# Minibinder edits against the TF-B3 domain-containing protein of Morella rubra

Target sequence: MAEAVNMNLAWGATEKVAGLADNRIYSLGLGHQCPRCLDTPNVKSGPEYLLLEKKLCDNDITESHGIYIRKEDEPKVPKANFPFFDESMQLKAMQFHRGDKYYLRGKGWKKFAREKMLDIGDTVKIFALRCQSCEEIRGCMIKAYKKVNALTFDVHG

Starting binder: MSEWKQNILDWYREEGFSEKALRLIDRVLKAAEGYEEDDDVMDDAADEINRIVAQWKREVAAQ

Predicted complex (target, then binder):
């Protein structure tokens, strides 16, 4: 029992498949298939699916619009509106806006920033959630990363 | 046909939600259709969908 025995990742059956608590998160292999390509895995994500990384500035925190998208990142922004989720897979009311300037907008961004206590210097990353079989985007996930000064873990407390 | 609505429905359909739950989500999205630029409407829609999802998860997890 001492060896973090539920290192679910290491035991042939993923803990998600074996433990119904996550509602069969690895779901498509369990009787549901991607409706568009009939694949058994549903979606995947990870560091290689990064769409956008933004170190927050004052305007991102205080402005009513949300997070401005840098010009070099505009080609990475999906052309359609897809659902956004936080790390708990809660749907967030946010979406990319494309006009003279691109930005991530919505009350969901404001709520997310408040929930995570985001501040200037923190980082937000947005990842694509893609169908494992056909790689088409199905949604986006937003994650927050609190800034860590090399020595700030205790100083500004 | 609003693609954001379809993309959201597709997401939950692929998650294996029941037809009952999908119909409830569809009703929320239909009420929000045409208001995609209204942050309050969209936030209310997301909140309601999250409530439907939570209820479905409870039903699935019931022993």
């Amino acid at each position: 029992m001492a060896e973090a025995v539920n290192m679910n990742l290491a035991w042939g059956a993923t803990e998600k498949v074996a433990g119904l608590a996550d509602n069969r998160i690895y779901s498509l292999g369990l009787g549901h298939q991607c409706p568009r390509c009939l694949d058994t895995p549903n979606v995947k994500s990870g560091p290689e699916y990064l769409l956008l990384e933004k170190k927050l500035c004052d305007n991102d925190i205080t402005e009513s619009h949300g997070i401005y998208i840098r010009k070099e990142d505009e080609p990475k922004v999906p052309k359609a509106n897809f659902p956004f989720f936080d790390e708990s897979m809660q749907l967030k009311a946010m979406q990319f806006h494309r006009g003279d300037k691109y930005y991530l907008r919505g009350k969901g961004w404001k709520k997310f920033a408040r929930e995570k206590m985001l501040d200037i210097g923190d980082t937000v990353k947005i990842f694509a959630l893609r169908c494992q079989s056909c790689e088409e985007i199905r949604g986006c996930m937003i994650k927050a990363y609190k800034k860590v000064n090399a020595l700030t873990f205790d100083v500004h407390g | 046909m609003s693609e954001w609505k379809q993309n959201i429905l597709d997401w939950y359909r692929e998650e294996g939600f029941s037809e009952k739950a999908l119909r409830l989500i569809d009703r929320v999205l239909k009420a929000a259709e045409g208001y995609e630029e209204d942050d309050d409407v969209m936030d209310d829609a997301a909140d309601e969908i999250n409530r439907i999802v939570a209820q479905w998860k409870r039903e699935v997890a019931a022993q």

All structures here were computed, and every ranking is a prediction from a modelled interface, not a measurement.

## Helix 1 and the target's Leu91 patch

Step 1 made the edits E15M and N50Q, and ranked far worse than the starting binder, which remained the template (the best design so far). Binder Asn50 had rested against target Gln90 and Leu91 and hydrogen-bonded to the Leu91 backbone, while binder Glu15 only grazed target Asn42. A longer amide may overshoot that bond, but the variant could not be placed reliably, so the cause is uncertain.

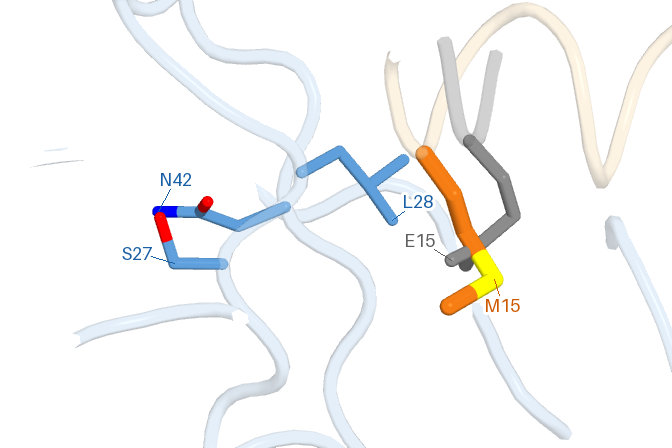
E15M near target Ser27, Leu28 and Asn42, with the old side chain gray, the new one orange and target residues blue. These views use one predicted model apiece and draw its polar contacts as dashes; only those that persist from model to model count as bonds in the text.

Step 2 combined D10E, E14D and I49L, and also ranked far worse. Binder Glu10 gained a salt bridge to target Arg138. Binder Asp14 kept its own bridge to Arg138 but traded target Cys34, Pro35 and Asn42 for Pro41, and binder Leu49 still met target Leu91. The binder shifted, so the extra charge pair came with a changed fit.

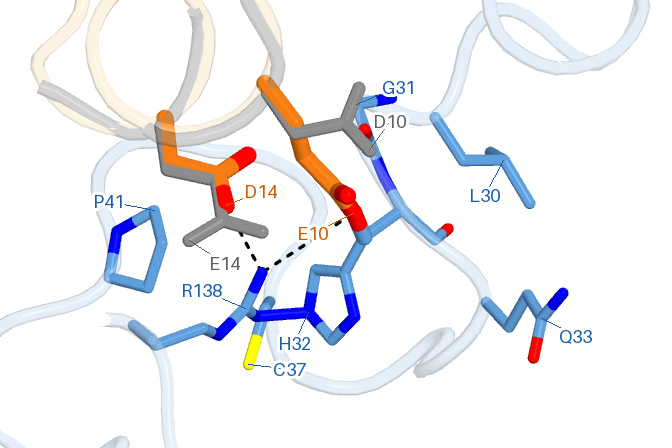
E14D and D10E near target Pro41 and Arg138, with the old binder laid onto the new pose.

With I8V, M42K and V60N, step 3 ranked worse. Binder Lys42 added a hydrogen bond to target Gln95, but the shorter Val8 no longer reached target Pro83. Position 60 stayed clear of the target. As the binder moved, its Trp11 lost target Val43 and Met89, and this thinner hydrophobic contact may have outweighed the new bond.

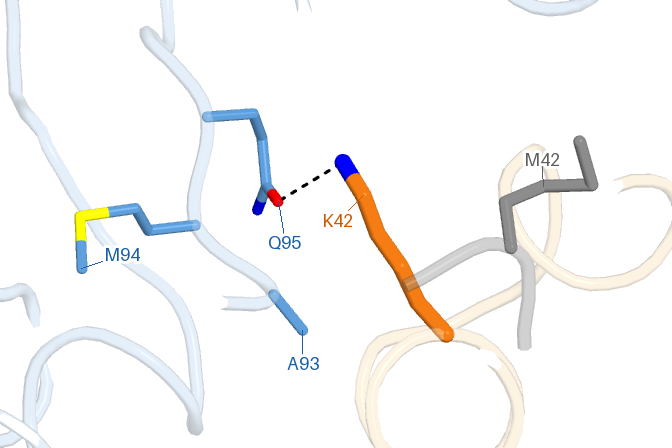
M42K beside target Ala93, Met94 and Gln95, with the old binder laid onto the new pose.

Step 4, carrying W11K, E36V and V60A, ranked worse. Binder Trp11 had nestled among target Val43, Pro83, Phe85, Met89, Leu129, Arg138 and Gly139, whereas Lys11 merely brushed Gln33. Binder loop residue 36 lost its backbone hydrogen bond to target Gln95 and met target Val5 and Asn6 in a different docking arrangement. A charged, flexible lysine is probably a poor substitute for a broad ring in this largely nonpolar pocket.

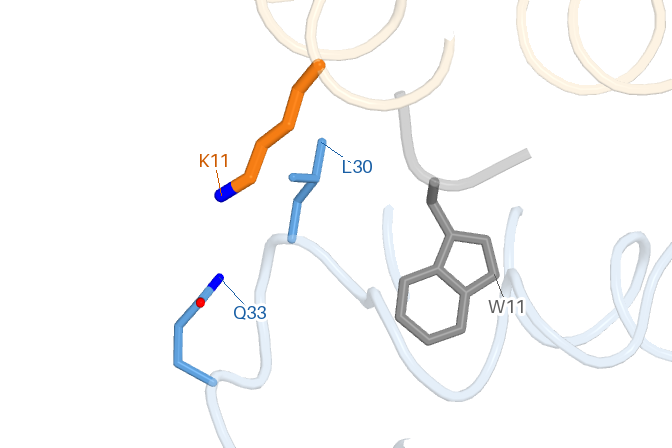
W11K near target Leu30 and Gln33, with the old binder laid onto the new pose.

## The polar residues of helices 1 and 3

The edits in step 5 were G16I, D39Q and D40E, and the design ranked far worse. Neutral Gln39 on the binder stayed against target Gly106 but lost the salt bridge to Arg105. Binder Glu40 still paired with target Lys107, and binder Ile16 made no lasting contact. The missing charge could explain the drop, though the binder also moved, and replacing a loop glycine can strain the backbone.

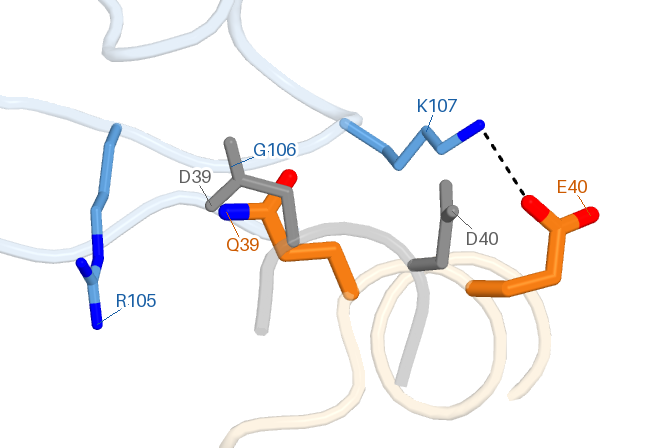
D39Q and D40E beside target Arg105, Gly106 and Lys107.

Step 6 introduced N7I, D10S and V60E, which together ranked far worse. Binder Asn7 had hydrogen-bonded to the backbone of target Asn81. Ile7 lay against target Phe82 and Pro83, and binder Ile8 gained target Leu91, but an isoleucine side chain cannot hydrogen-bond. Since binder positions 10 and 60 had no persistent contacts before or after, the lost bond is a plausible cause.

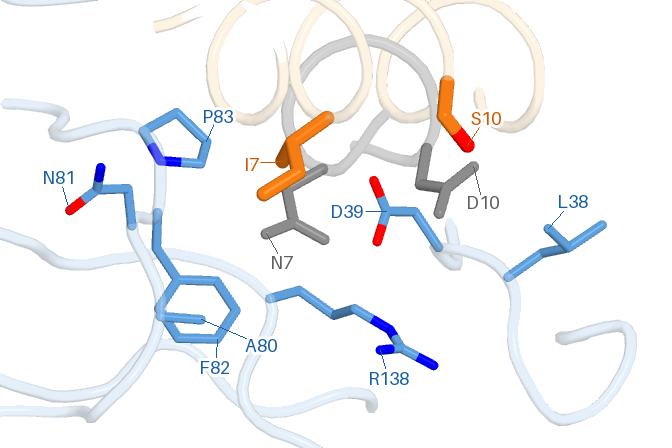
N7I and D10S near target Asn81, Phe82, Pro83 and Arg138.

D40E and D43E, in step 7, ranked far worse. Binder Glu43 kept the salt bridge to target Lys111 and added a hydrogen bond to the Gly108 backbone, but binder Glu40 lost target Lys107. The binder slid, its Ala46 leaving target Leu91 as its Ile8 arrived there. Both charges were preserved, which suggests that side-chain length matters here too.

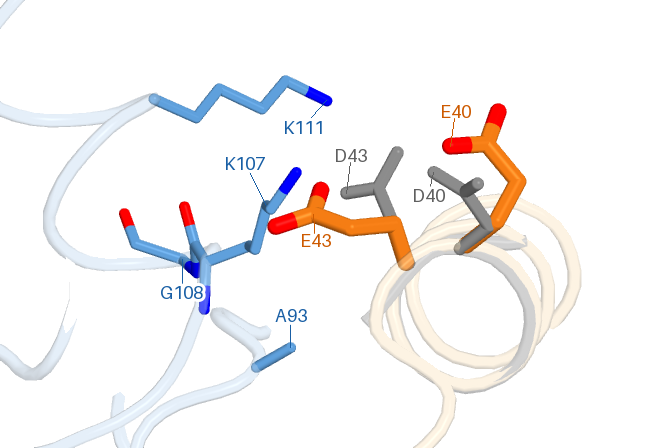
D43E and D40E near target Lys107, Gly108 and Lys111, with the old binder laid onto the new pose.

Step 8 brought E14L, M42I and D43W, and ranked worse. Binder Leu14 touched target His32, Pro35 and Arg138 without a salt bridge, and binder Ile42 settled against target Ala93. Binder Trp43 spread over target Ala93, Lys107, Gly108 and Lys111, but Lys111 lost its bridges to both position 43 and binder Asp47. Nonpolar contact apparently did not repay the lost charge pairs.

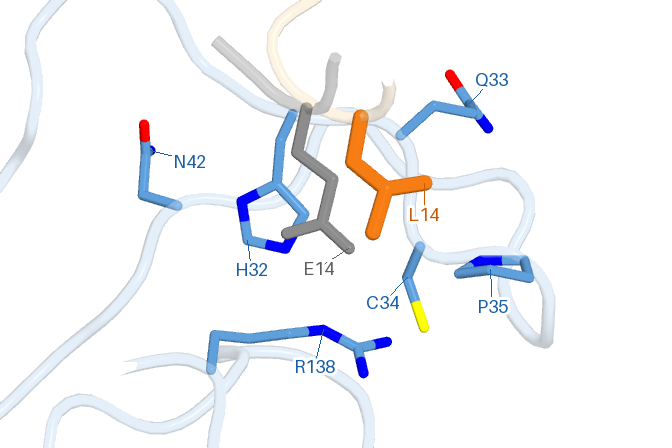
E14L near target His32, Pro35 and Arg138.

Step 9 paired E14D with I49M, and the result ranked worse. Binder Asp14 held the bridge to target Arg138 and hydrogen-bonded to His32, giving up Cys34, Pro35 and Asn42. Binder Met49 contacted target Leu91, as isoleucine had. These contacts do not clearly explain the decline.

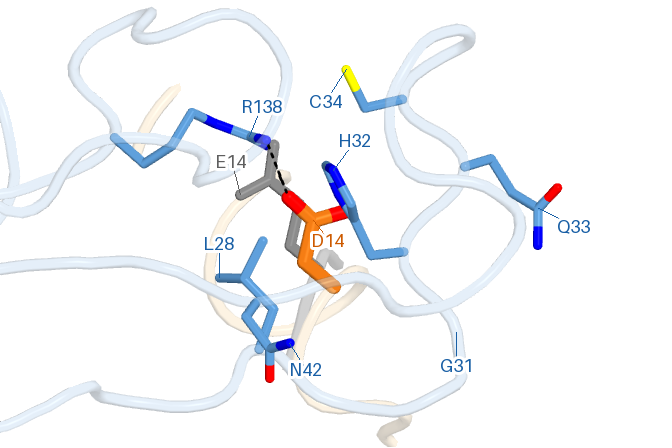
E14D near target His32, Cys34, Asn42 and Arg138.

After D10E, E36R and D43F, step 10 ranked far worse. This time binder Glu10 found no partner, and binder Arg36 only skimmed target Gln95, without the backbone hydrogen bond. Binder Phe43 lay against target Lys107, Gly108 and Lys111 in a displaced pose. As with tryptophan, Lys111 lost its bridges to binder positions 43 and 47, suggesting that these lysines prefer an acid to a ring.

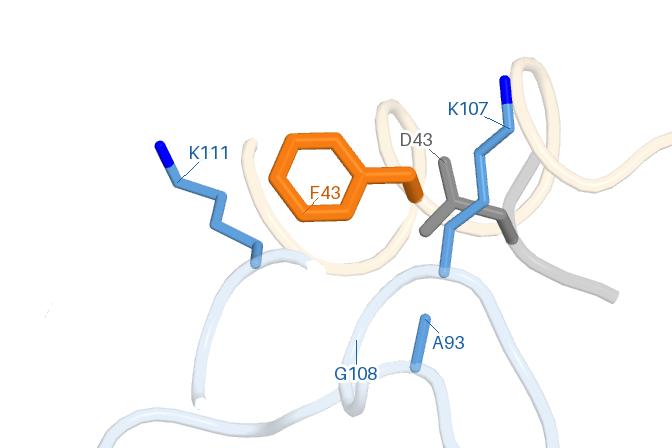
D43F beside target Lys107, Gly108 and Lys111.

## Around target Leu91, Asn81 and Arg105

Step 11 made A46L and I49H, and ranked far worse. In the template, binder Ala46 sat against target Leu91 and Ala93, and binder Ile49 also met Leu91. Leucine may crowd the alanine's space, and histidine brings polarity to a hydrophobic contact, but there was no dependable model of the complex to check either idea.

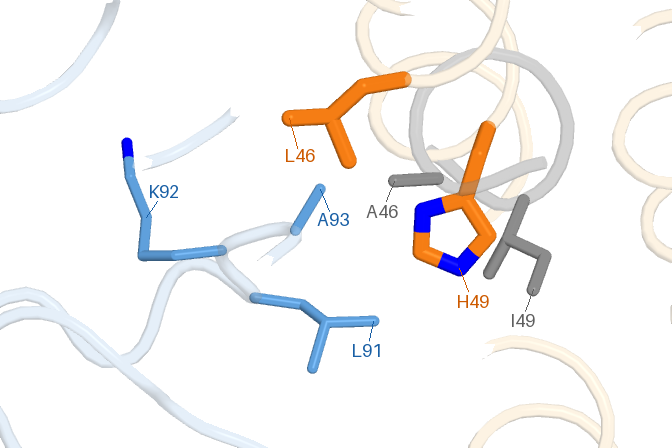
A46L and I49H near target Leu91, Lys92 and Ala93.

N7V and E37W made up step 12, which ranked far worse. Valine cannot supply binder Asn7's hydrogen bond to target Asn81, and tryptophan added bulk where the backbone of binder Glu37 had bonded to target Arg105. The variant's placement was too uncertain to show new contacts.

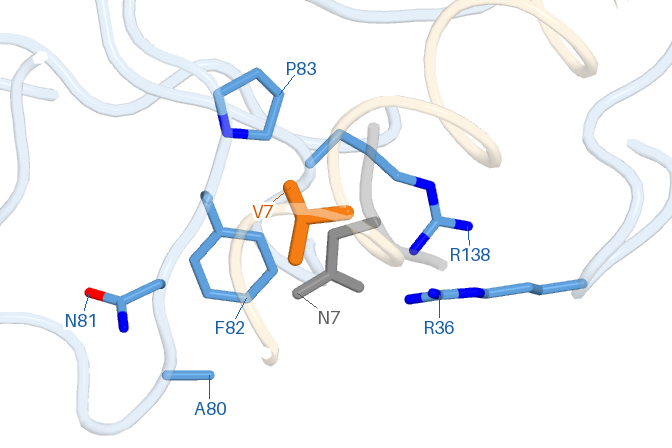
N7V near target Asn81, Phe82 and Pro83, with the variant laid onto the earlier design's pose.

Step 13, with N7E, I8V and D39I, likewise ranked far worse. The edits replaced the binder's hydrogen-bond donor to target Asn81, shortened its contact residue at target Pro83 and removed the acid facing target Arg105. Any of these could have mattered, and again no trustworthy pose emerged. The starting binder was still the template.

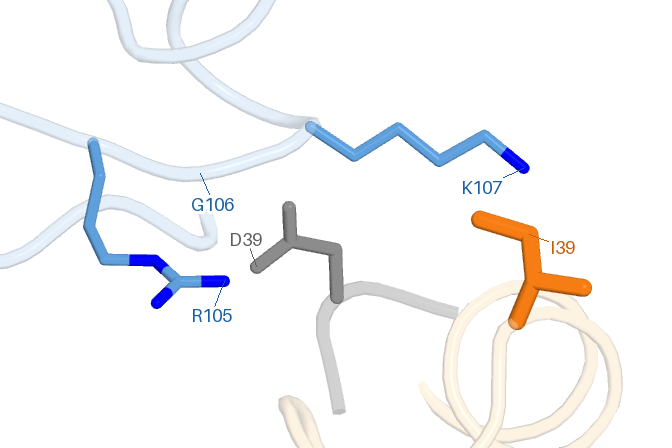
D39I near target Arg105, Gly106 and Lys107, with the variant laid onto the earlier design's pose.

## Around target Arg138, Lys111 and Phe85

Step 14 joined E14D to D47E, ranked better and became the template. Binder Asp14 kept only the bridge to target Arg138, binder Glu47 kept the bridge to target Lys111, and binder Glu37 gained one to target Arg105. E14D had also appeared in steps 2 and 9, so its effect may depend on the accompanying edits. Glutamate's longer reach might suit Lys111, but D47E was never tested alone.

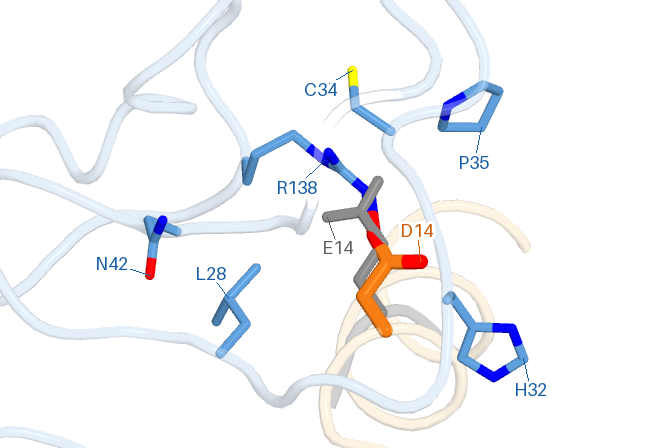
E14D near target Cys34, Pro35, Asn42 and Arg138.

In step 15, K5A, E15A and D26Y ranked better than that template and were carried forward too. Binder positions 5 and 26 had no regular contact before or after. Binder Glu15 had lain against target Leu28, while Ala15 just grazed Gly29, and binder Trp11 lost target Leu28 and Pro83. The contacts do not explain the gain, although alanine generally favors helices.

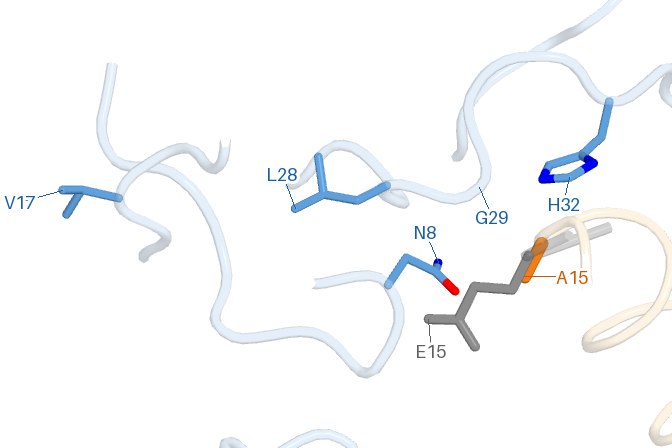
E15A near target Leu28, Gly29 and His32.

Step 16 applied Y12F, D40Y and E47S to the updated template and ranked far worse, so the edits were dropped. Binder Phe12, like tyrosine, only brushed target Phe85. Binder Tyr40 leaned on target Lys107 and binder Ser47 scarcely reached target Lys111, neither forming a salt bridge, and the binder shifted. Losing these charge pairs is the likeliest explanation.

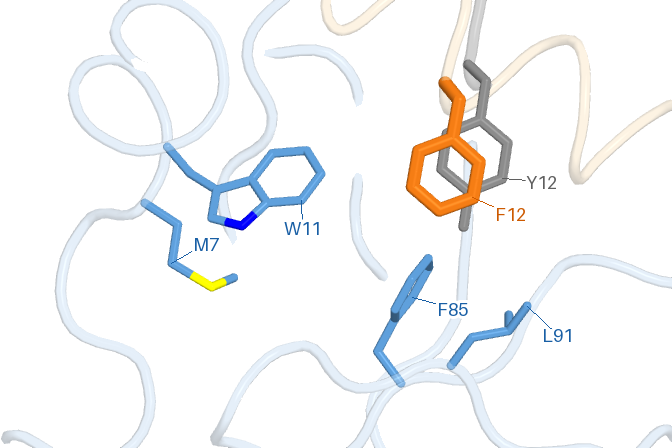
Y12F near target Phe85 and Leu91.

## What this target wants from a binder

The best design came from step 15. It carried K5A, E14D, E15A, D26Y and D47E, and ranked far better than the start, with a confidently predicted interface.

Final binder: MSEWAQNILDWYRDAGFSEKALRLIYRVLKAAEGYEEDDDVMDDAAEEINRIVAQWKREVAAQ

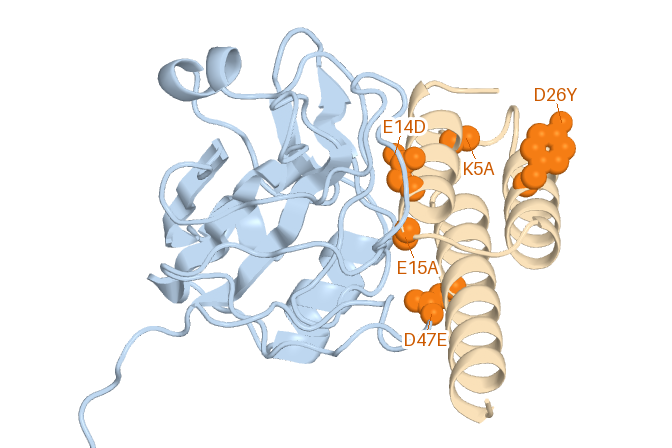
The whole final complex, with the target pale blue, the binder pale orange and side chains that differ from the start as orange spheres.

Edits always came in groups, so preferences at single positions are inferences. On binder helix 1, the predictions favor a large aromatic, Trp11, in the pocket formed by target Val43, Phe85, Met89, Leu129 and Arg138. They also favor Ile8 against target Pro83 and Leu91, and Asn7 bonded to the target Asn81 backbone. Binder Glu3 and Trp4 extended this patch in the final model, where the bridge from binder Asp14 was no longer among the main contacts.

On binder helix 3, the predictions favor acids facing the target's basic residues: Asp39 for Arg105, Asp40 for Lys107, and Asp43 and Glu47 for Lys111. Around target Leu91, they favor a small Ala46, a hydrophobic Ile49 and the backbone-bonding amide of Asn50 on the binder.

The predictions argue against neutralizing those acids, lengthening binder Asp40 and Asp43 together, replacing binder Asn7 or Trp11, or shortening binder Ile8. New contacts seldom appeared to compensate for disturbing this arrangement.